The target is a YkgJ family cysteine cluster protein from a Candidatus Woesearchaeota archaeon, or possibly one domain of it. The site comprises helices and adjoining loops toward its C-terminus, and the binder is a 73-residue minibinder.

Target sequence: MTEKFTKEESLNQYLECEKLLGILFEKSKFCYTECVSKLISRYPTTQPGNVGCCHNNFYISTDKGTSFLDKERERIYGHLKRNNEIINEMKKICDYHSEKGCLTTTHKSPKCVSFICSSYENYLFKKYGIIYSSNEIKKTLLEILSGKISLEEIKTFQDELINDISLIEKITTIK

Starting binder: GLRERLRRFVSRLGSDKFRLRGRLGPDPDDPERFHVEVRVHDGDTDRDRDFDFYVTEEEFDLALARLEARILR

A model of the two together, with the target as the first chain:
Amino acid sequence: MTEKFTKEESLNQYLECEKLLGILFEKSKFCYTECVSKLISRYPTTQPGNVGCCHNNFYISTDKGTSFLDKERERIYGHLKRNNEIINEMKKICDYHSEKGCLTTTHKSPKCVSFICSSYENYLFKKYGIIYSSNEIKKTLLEILSGKISLEEIKTFQDELINDISLIEKITTIK
Amino acid sequence: GLRERLRRFVSRLGSDKFRLRGRLGPDPDDPERFHVEVRVHDGDTDRDRDFDFYVTEEEFDLALARLEARILR
Repeated sequence: MTEKFTKEESLNQYLECEKLLGILFEKSKFCYTECVSKLISRYPTTQPGNVGCCHNNFYISTDKGTSFLDKERERIYGHLKRNNEIINEMKKICDYHSEKGCLTTTHKSPKCVSFICSSYENYLFKKYGIIYSSNEIKKTLLEILSGKISLEEIKTFQDELINDISLIEKITTIK
Repeated sequence: GLRERLRRFVSRLGSDKFRLRGRLGPDPDDPERFHVEVRVHDGDTDRDRDFDFYVTEEEFDLALARLEARILR
């Protein structure tokens, strides 16, 4: 059964899922401990603001159904955009990239919220037994934004994320 | 090999309730890892779930077991 939600209600449901995903990433700490810190150590002339996977303005969604999310992001954060440099023909530093990380703290695009690289997905499985599927999570986030998902399915998705966070917390404290 | 193990996994879990499709490809970022894709159609809810993840050959059987537990929940 398709639930009828206002655009504001759908956005709030999305933001709750964004928050849970943010907690999962913060507690697993892969990018800092396993990737970025090793890159800086290996190439010490690398500026901290120029490392990471945030390129080519991934915050600009090519998916249907994100217009209200995109408008709210522009309203809240649009004045923070930078004219960051094009590094080469294939790589541009994201408009929201800074020396201290991403300038947006909420209202990220479904790709920005959900995407992790294959090494990170493997790390989550190897260390915590978590099956993380970036594409499935992005699909679910888009369904939430468009109202094409029931309240019960949203709660199931959130409970899966909470379970994953618990696994990370449990194994981290046992160390 | 791994393709045959994935094919057997998909066949074993398939039922009137779940229709499954599997695909195995390389991980372009690590030659020792494989990209595993499993699409699950739930006949009761009429929803598709598209699992994709990256594991080594040594991790493969355990990952399928963990995926099975997730699907059957």

The binder faces the site mainly through its third strand and second helix. Below, residues numbered up to 73 belong to the binder and those from 118 onward to the target. Nothing was measured: all structures and effects on binding are model predictions. Each round mutates the best design so far, the parent sequence, and is compared with it.

Round 1 tests R49E, which the calculation strongly disfavors. In the parent sequence, R49 on strand 3 packs against E136 and forms salt bridges with E136 and E160. The mutant has no reliable pose, probably because glutamate replaces two attractive pairings with repulsion.

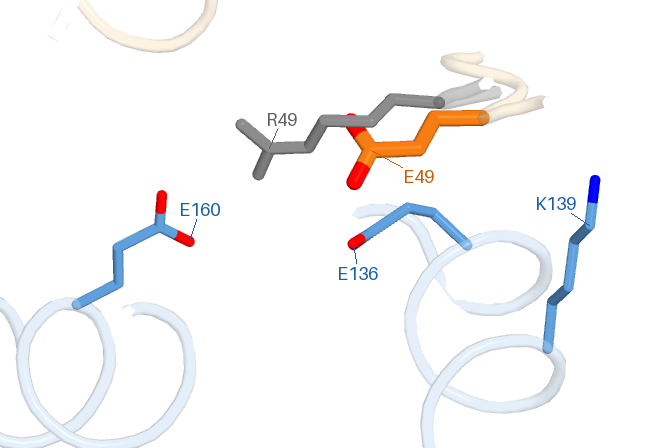
R49E near target E136, K139 and E160, with the old side chain in gray, the new one in orange and target residues in blue. Dashes in these pictures mark polar contacts in a single prediction; the text counts only contacts that most of the models share.

In round 2, D50K is predicted to be very harmful. D50, also on strand 3, makes a backbone hydrogen bond to E136 and a salt bridge with K139, while lying close to the like charge of E136. Lysine might suit that glutamate, but it would face the positive K139, which may explain why the complex is no longer modelled with confidence.

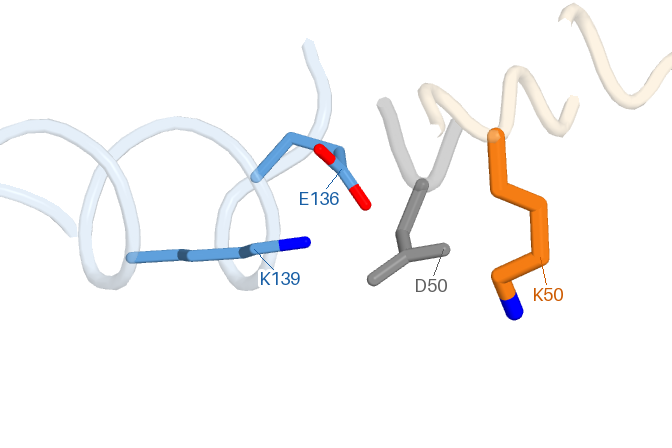
D50K with target E136 and K139.

Round 3 introduces E59A, and the calculation weighs heavily against it. From helix 2, E59 hydrogen-bonds to N122, packs against F125 and pairs with K126. Alanine offers neither the charge nor the reach, a plausible reason why no dependable pose is found.

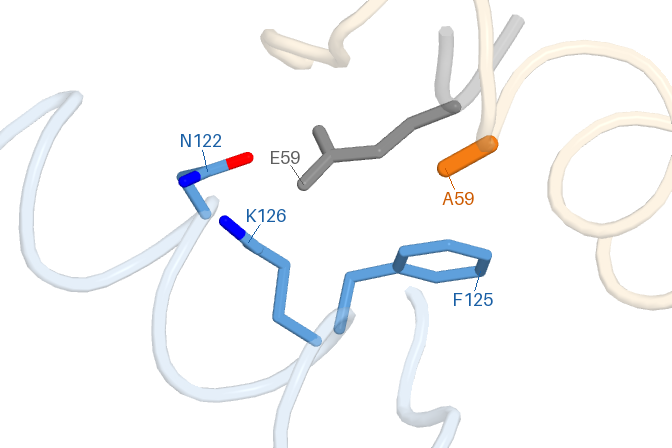
E59A with target N122, F125 and K126.

D27S, in round 4, is also predicted to do considerable harm. The loop residue D27 hydrogen-bonds to S118, and neutral, shorter serine may be a poorer partner. The mutant's placement is uncertain, however, and one hydrogen bond hardly explains so large an effect.

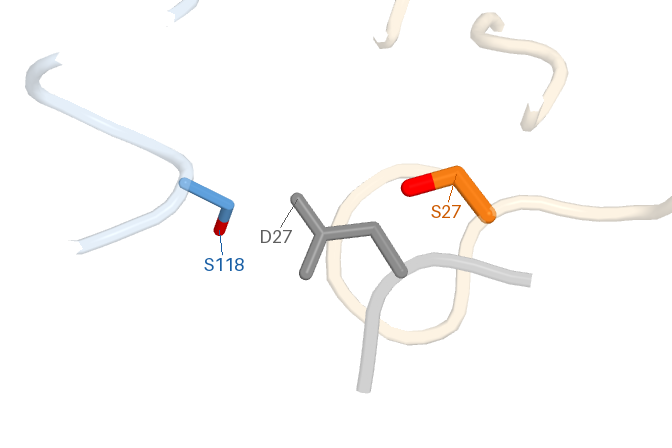
D27S with target S118.

Round 5 combines K17R/E59D, and the pair is favored by the calculation. Loop position 17 has no stable target contact with either side chain. D59 gives up the hydrogen bond to N122 but retains the F125 contact and the K126 salt bridge, and also packs against K126. Elsewhere, R47 gains a hydrogen bond to T140 and D52 one to S133. R33 trades its bond to S119 for one to the S118 backbone, while D27 and D29 release S118. This round cannot apportion the credit, and both mutations enter the parent sequence.

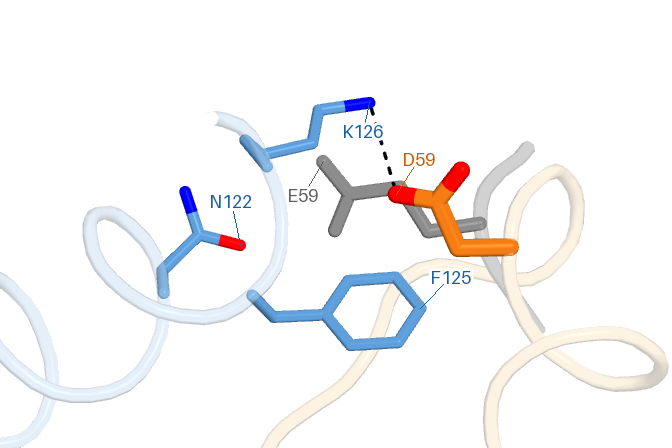
E59D with target N122, F125 and K126.

In round 6, D59N/R70Y is strongly disfavored by the calculation. Both mutations neutralize charges on helix 2: D59 pairs with K126, while R70 packs against E160 and bridges to E160 and D164. Losing these salt bridges could account for the lack of a credible pose, but either mutation might be responsible.

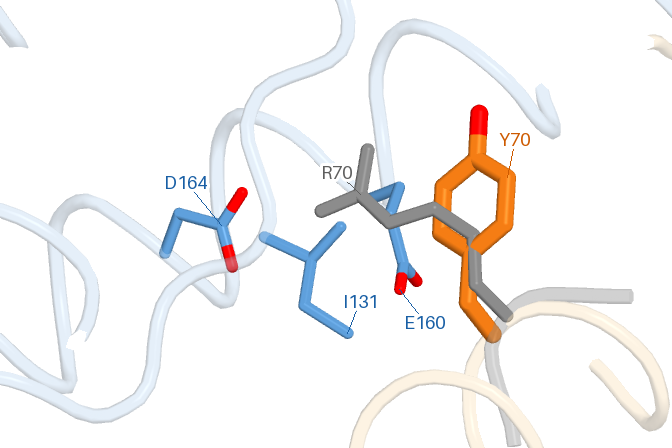
R70Y with target I131, E160 and D164.

Round 7 makes R47E, with a large predicted penalty. R47 on strand 3 hydrogen-bonds to T140, forms salt bridges with E143 and E153, and packs against I149 and E153. A carboxylate between two target glutamates would presumably be repelled, and the model cannot place this binder reliably.

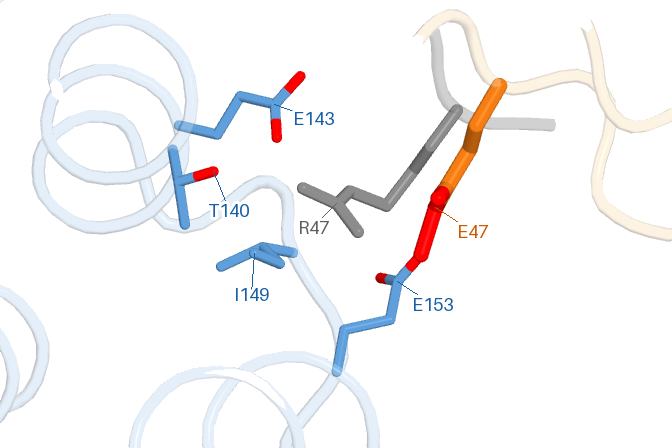
R47E with target T140, E143, I149 and E153.

R66A, the mutation in round 8, is predicted to be helpful. On helix 2, R66 hydrogen-bonds to the G129 backbone and packs against I131; alanine keeps only the packing. R70 gains a hydrogen bond to the I131 backbone, so the smaller residue may let the helix settle better against this loop. Meanwhile, D42 approaches the like-charged E153, R33 loses its bond to the S118 backbone, and the F53–E121 and Y54–S118 packing contacts disappear. A66 is carried forward.

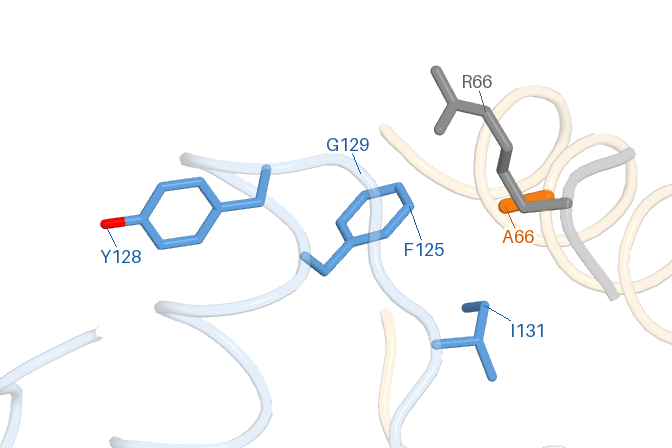
R66A with target F125, Y128, G129 and I131.

Round 9 tests R73Y, which is predicted to be highly harmful. In the parent sequence, this C-terminal loop residue bridges to E153 and E160 and rests against T156. Tyrosine supplies bulk without charge, and no trustworthy pose emerges, suggesting that this acidic surface prefers a cation.

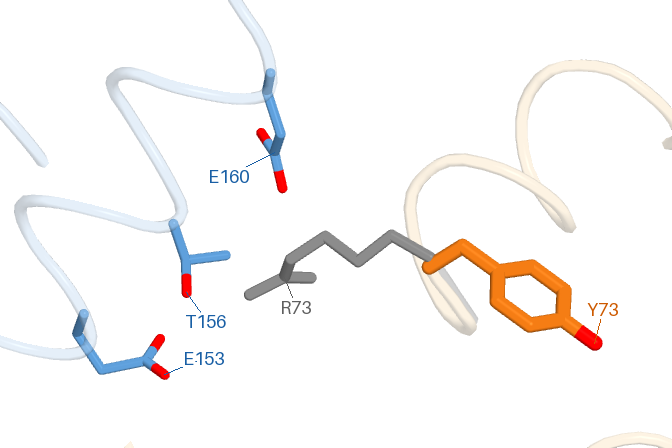
R73Y, overlaid on the parent's pose, with target E153, T156 and E160.

In round 10, the calculation disfavors D50Y. The salt bridge from D50 to K139 gives way to tyrosine packing against N135, and neighboring R49 stops packing against E136. The penalty is milder than for lysine, as expected if removing the attraction to K139 costs less than turning it into repulsion.

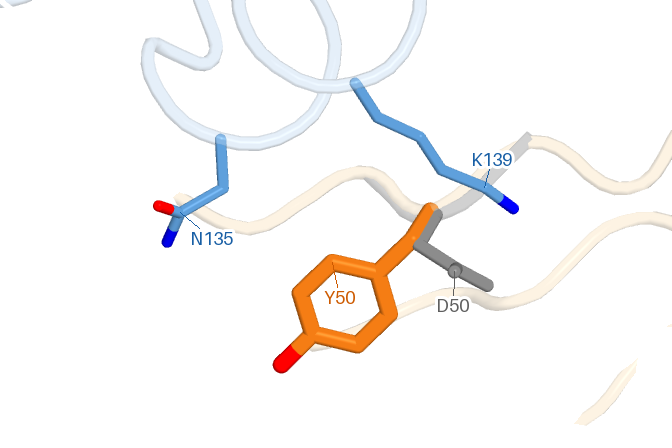
D50Y with target N135 and K139.

Round 11 introduces Y54W, predicted to be harmless but of no clear benefit. Either residue at this strand 3 position makes a backbone hydrogen bond to E121, an interaction that probably depends little on which aromatic ring is present. The parent sequence keeps Y54.

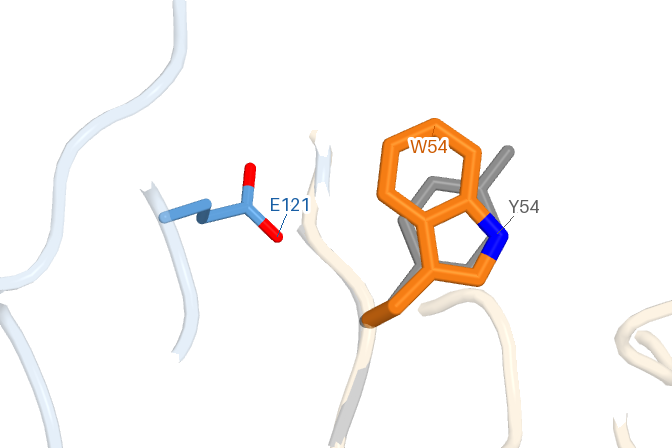
Y54W with target E121.

For A63S/R73M in round 12, the calculation is strongly unfavorable. A63 on helix 2 packs against F125, and serine makes that position more polar. Methionine preserves much of the length of R73 but cannot form its salt bridges with E153 and E160. The pose becomes unreliable, which agrees with the R73Y result, although a contribution from A63S cannot be excluded.

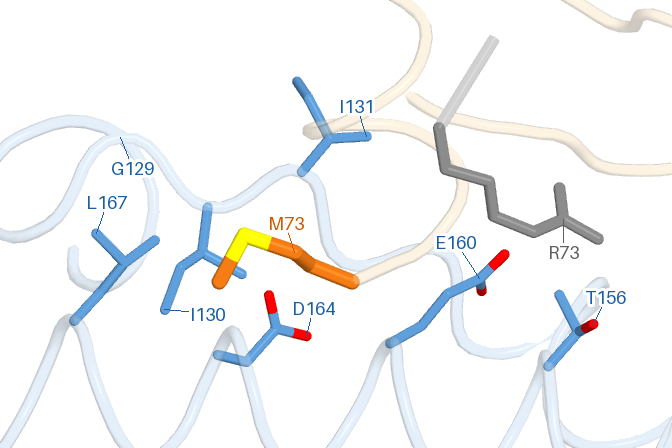
R73M, overlaid on the parent's pose, with target G129, I130, I131, T156, E160, D164 and L167.

Round 13 makes D44R, which is predicted to help. D44 lies in a loop and has no persistent target contact, whereas arginine reaches E152 to form a salt bridge. The mutation also removes a negative charge from the vicinity of an acidic patch, and either effect could contribute. R44 joins the parent sequence.

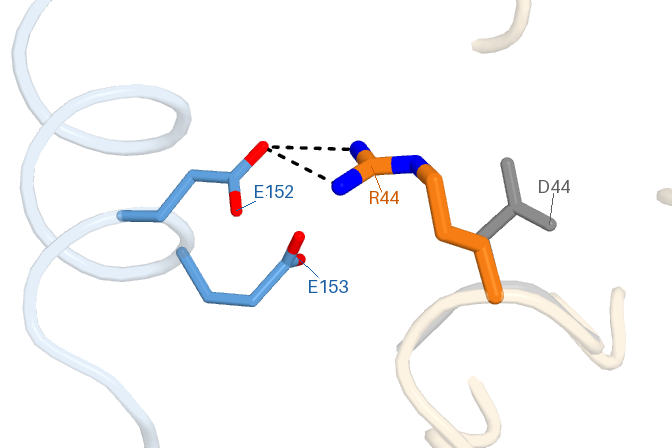
D44R with target E152 and E153.

In round 14, D59E is predicted to be harmful. Glutamate still packs against F125 but loses the salt bridge that aspartate makes with K126. The shorter side chain seems to position its carboxylate better in this background, suggesting that E59D contributed to the gain in round 5.

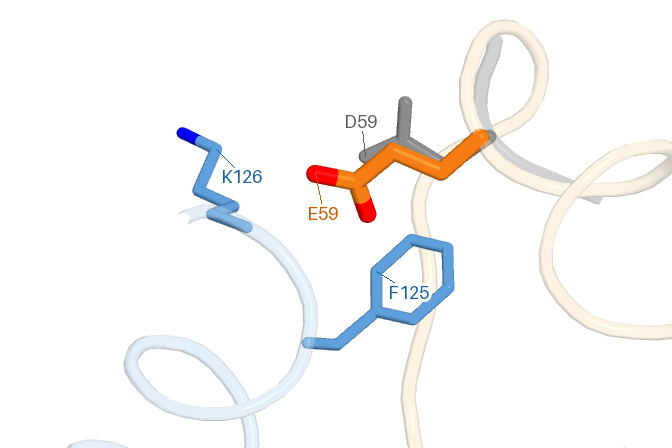
D59E with target F125 and K126.

A63K, tested in round 15, is favored by the calculation. Alanine touches F125 alone, while lysine packs against both F125 and I131, probably using its long aliphatic stem to cover this hydrophobic patch. R44 adds a salt bridge with E153, D50 forms a backbone-to-backbone hydrogen bond with E136, Y54 regains its S118 contact, and D42 is no longer close to E153. These changes apparently outweigh the loss of the D59 contacts with F125 and K126, and K63 is retained.

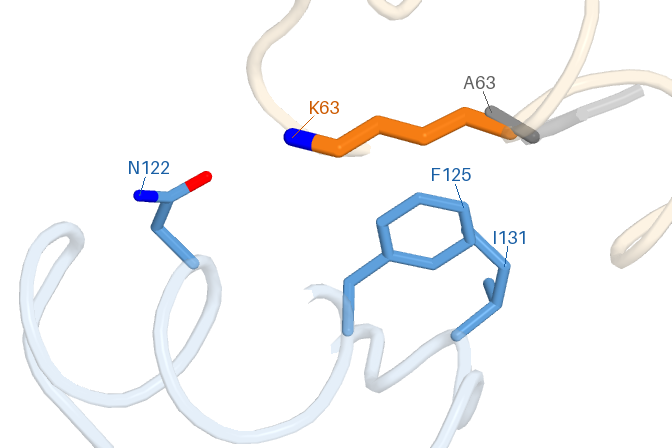
A63K with target N122, F125 and I131.

Round 16 tests R47L, and the predicted harm is large. Leucine preserves the packing against I149 and E153 but forfeits the T140 hydrogen bond and the salt bridges with E143 and E153; R44 also loses E153. New F53–E121 packing and a K63–N122 hydrogen bond do not compensate. Together with R47E, this implies that the position needs arginine's charged, hydrogen-bonding head as well as its stem.

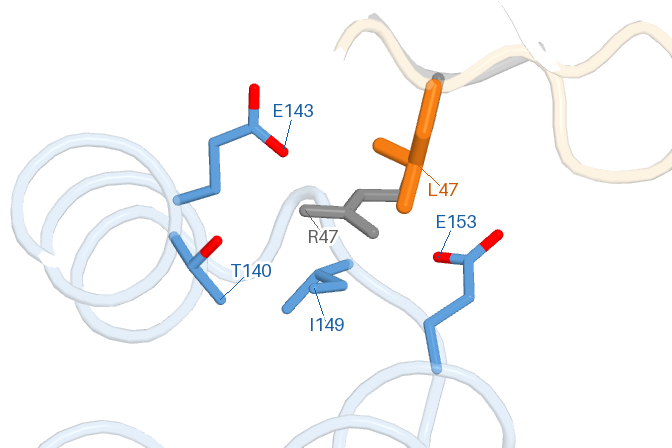
R47L with target T140, E143, I149 and E153.

In round 17, R70S is heavily disfavored by the calculation. R70 links the I131 backbone to salt bridges with E160 and D164, whereas serine only grazes E160. The R44 bridges to E152 and E153 and the R49 bridge to E160 vanish too, so R70 appears to steady contacts well beyond its own. Its replacement may likewise have contributed to the result in round 6.

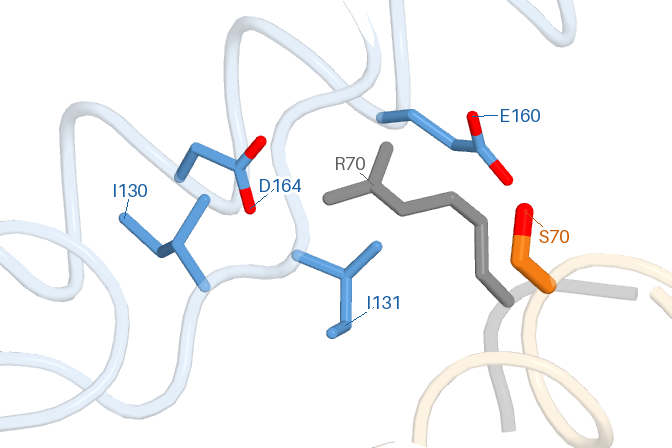
R70S with target I130, I131, E160 and D164.

Round 18 introduces R44K, which is predicted to be essentially neutral. Lysine maintains no consistent target contact, so both salt bridges with E152 and E153 are lost, as is the backbone pairing of D50 with E136. The benefit of D44R may therefore owe more to replacing a negative charge with a positive one than to specific ion pairs. The parent sequence keeps R44.

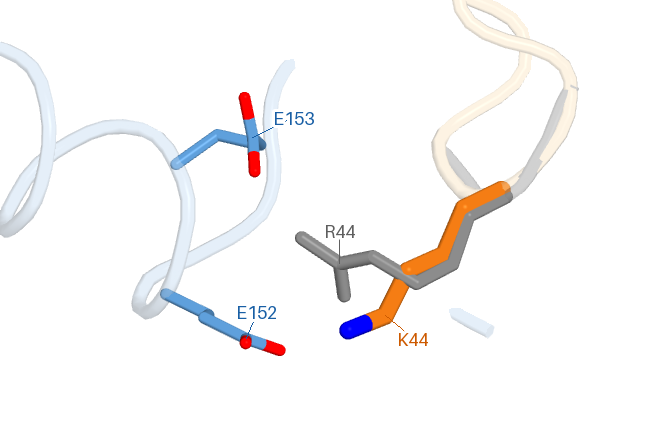
R44K with target E152 and E153.

The best design overall is the one from round 15, carrying K17R/D44R/E59D/A63K/R66A. The calculation favors it over the starting binder by a wide margin and models its interface with confidence.

Final binder: GLRERLRRFVSRLGSDRFRLRGRLGPDPDDPERFHVEVRVHDGRTDRDRDFDFYVTEEDFDLKLAALEARILR

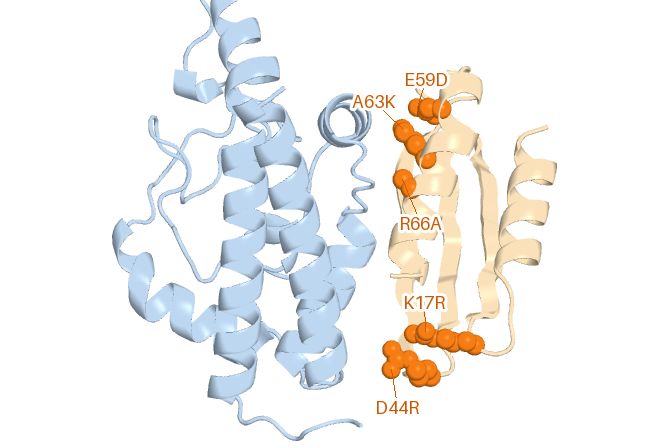
The final complex, with the target in pale blue, the binder in pale orange and side chains that differ from the start as orange spheres.

For this target, the predictions favor long, positive side chains facing the acidic surface: R47 toward E143 and E153, R49 toward E136 and E160, and R70 toward E160 and D164. They also support keeping R73, although it is not among the final contacts, and accept arginine or lysine at position 44. Strand 3 supplies backbone hydrogen bonds to E121, S133, E136 and K139, with aspartate preferred at position 50 opposite K139 and either tyrosine or tungsten tolerated at 54. On helix 2, L62, the long stem of K63 and the small A66 cover F125 and I131.

Aspartate is also favored at position 59 and over serine at 27, though neither residue contacts the target in the final model. The changes to avoid, by these predictions, are reversing the charge at 47, 49 or 50, and trading the charge at 47, 50, 59, 70 or 73 for a neutral side chain, even one that preserves some packing.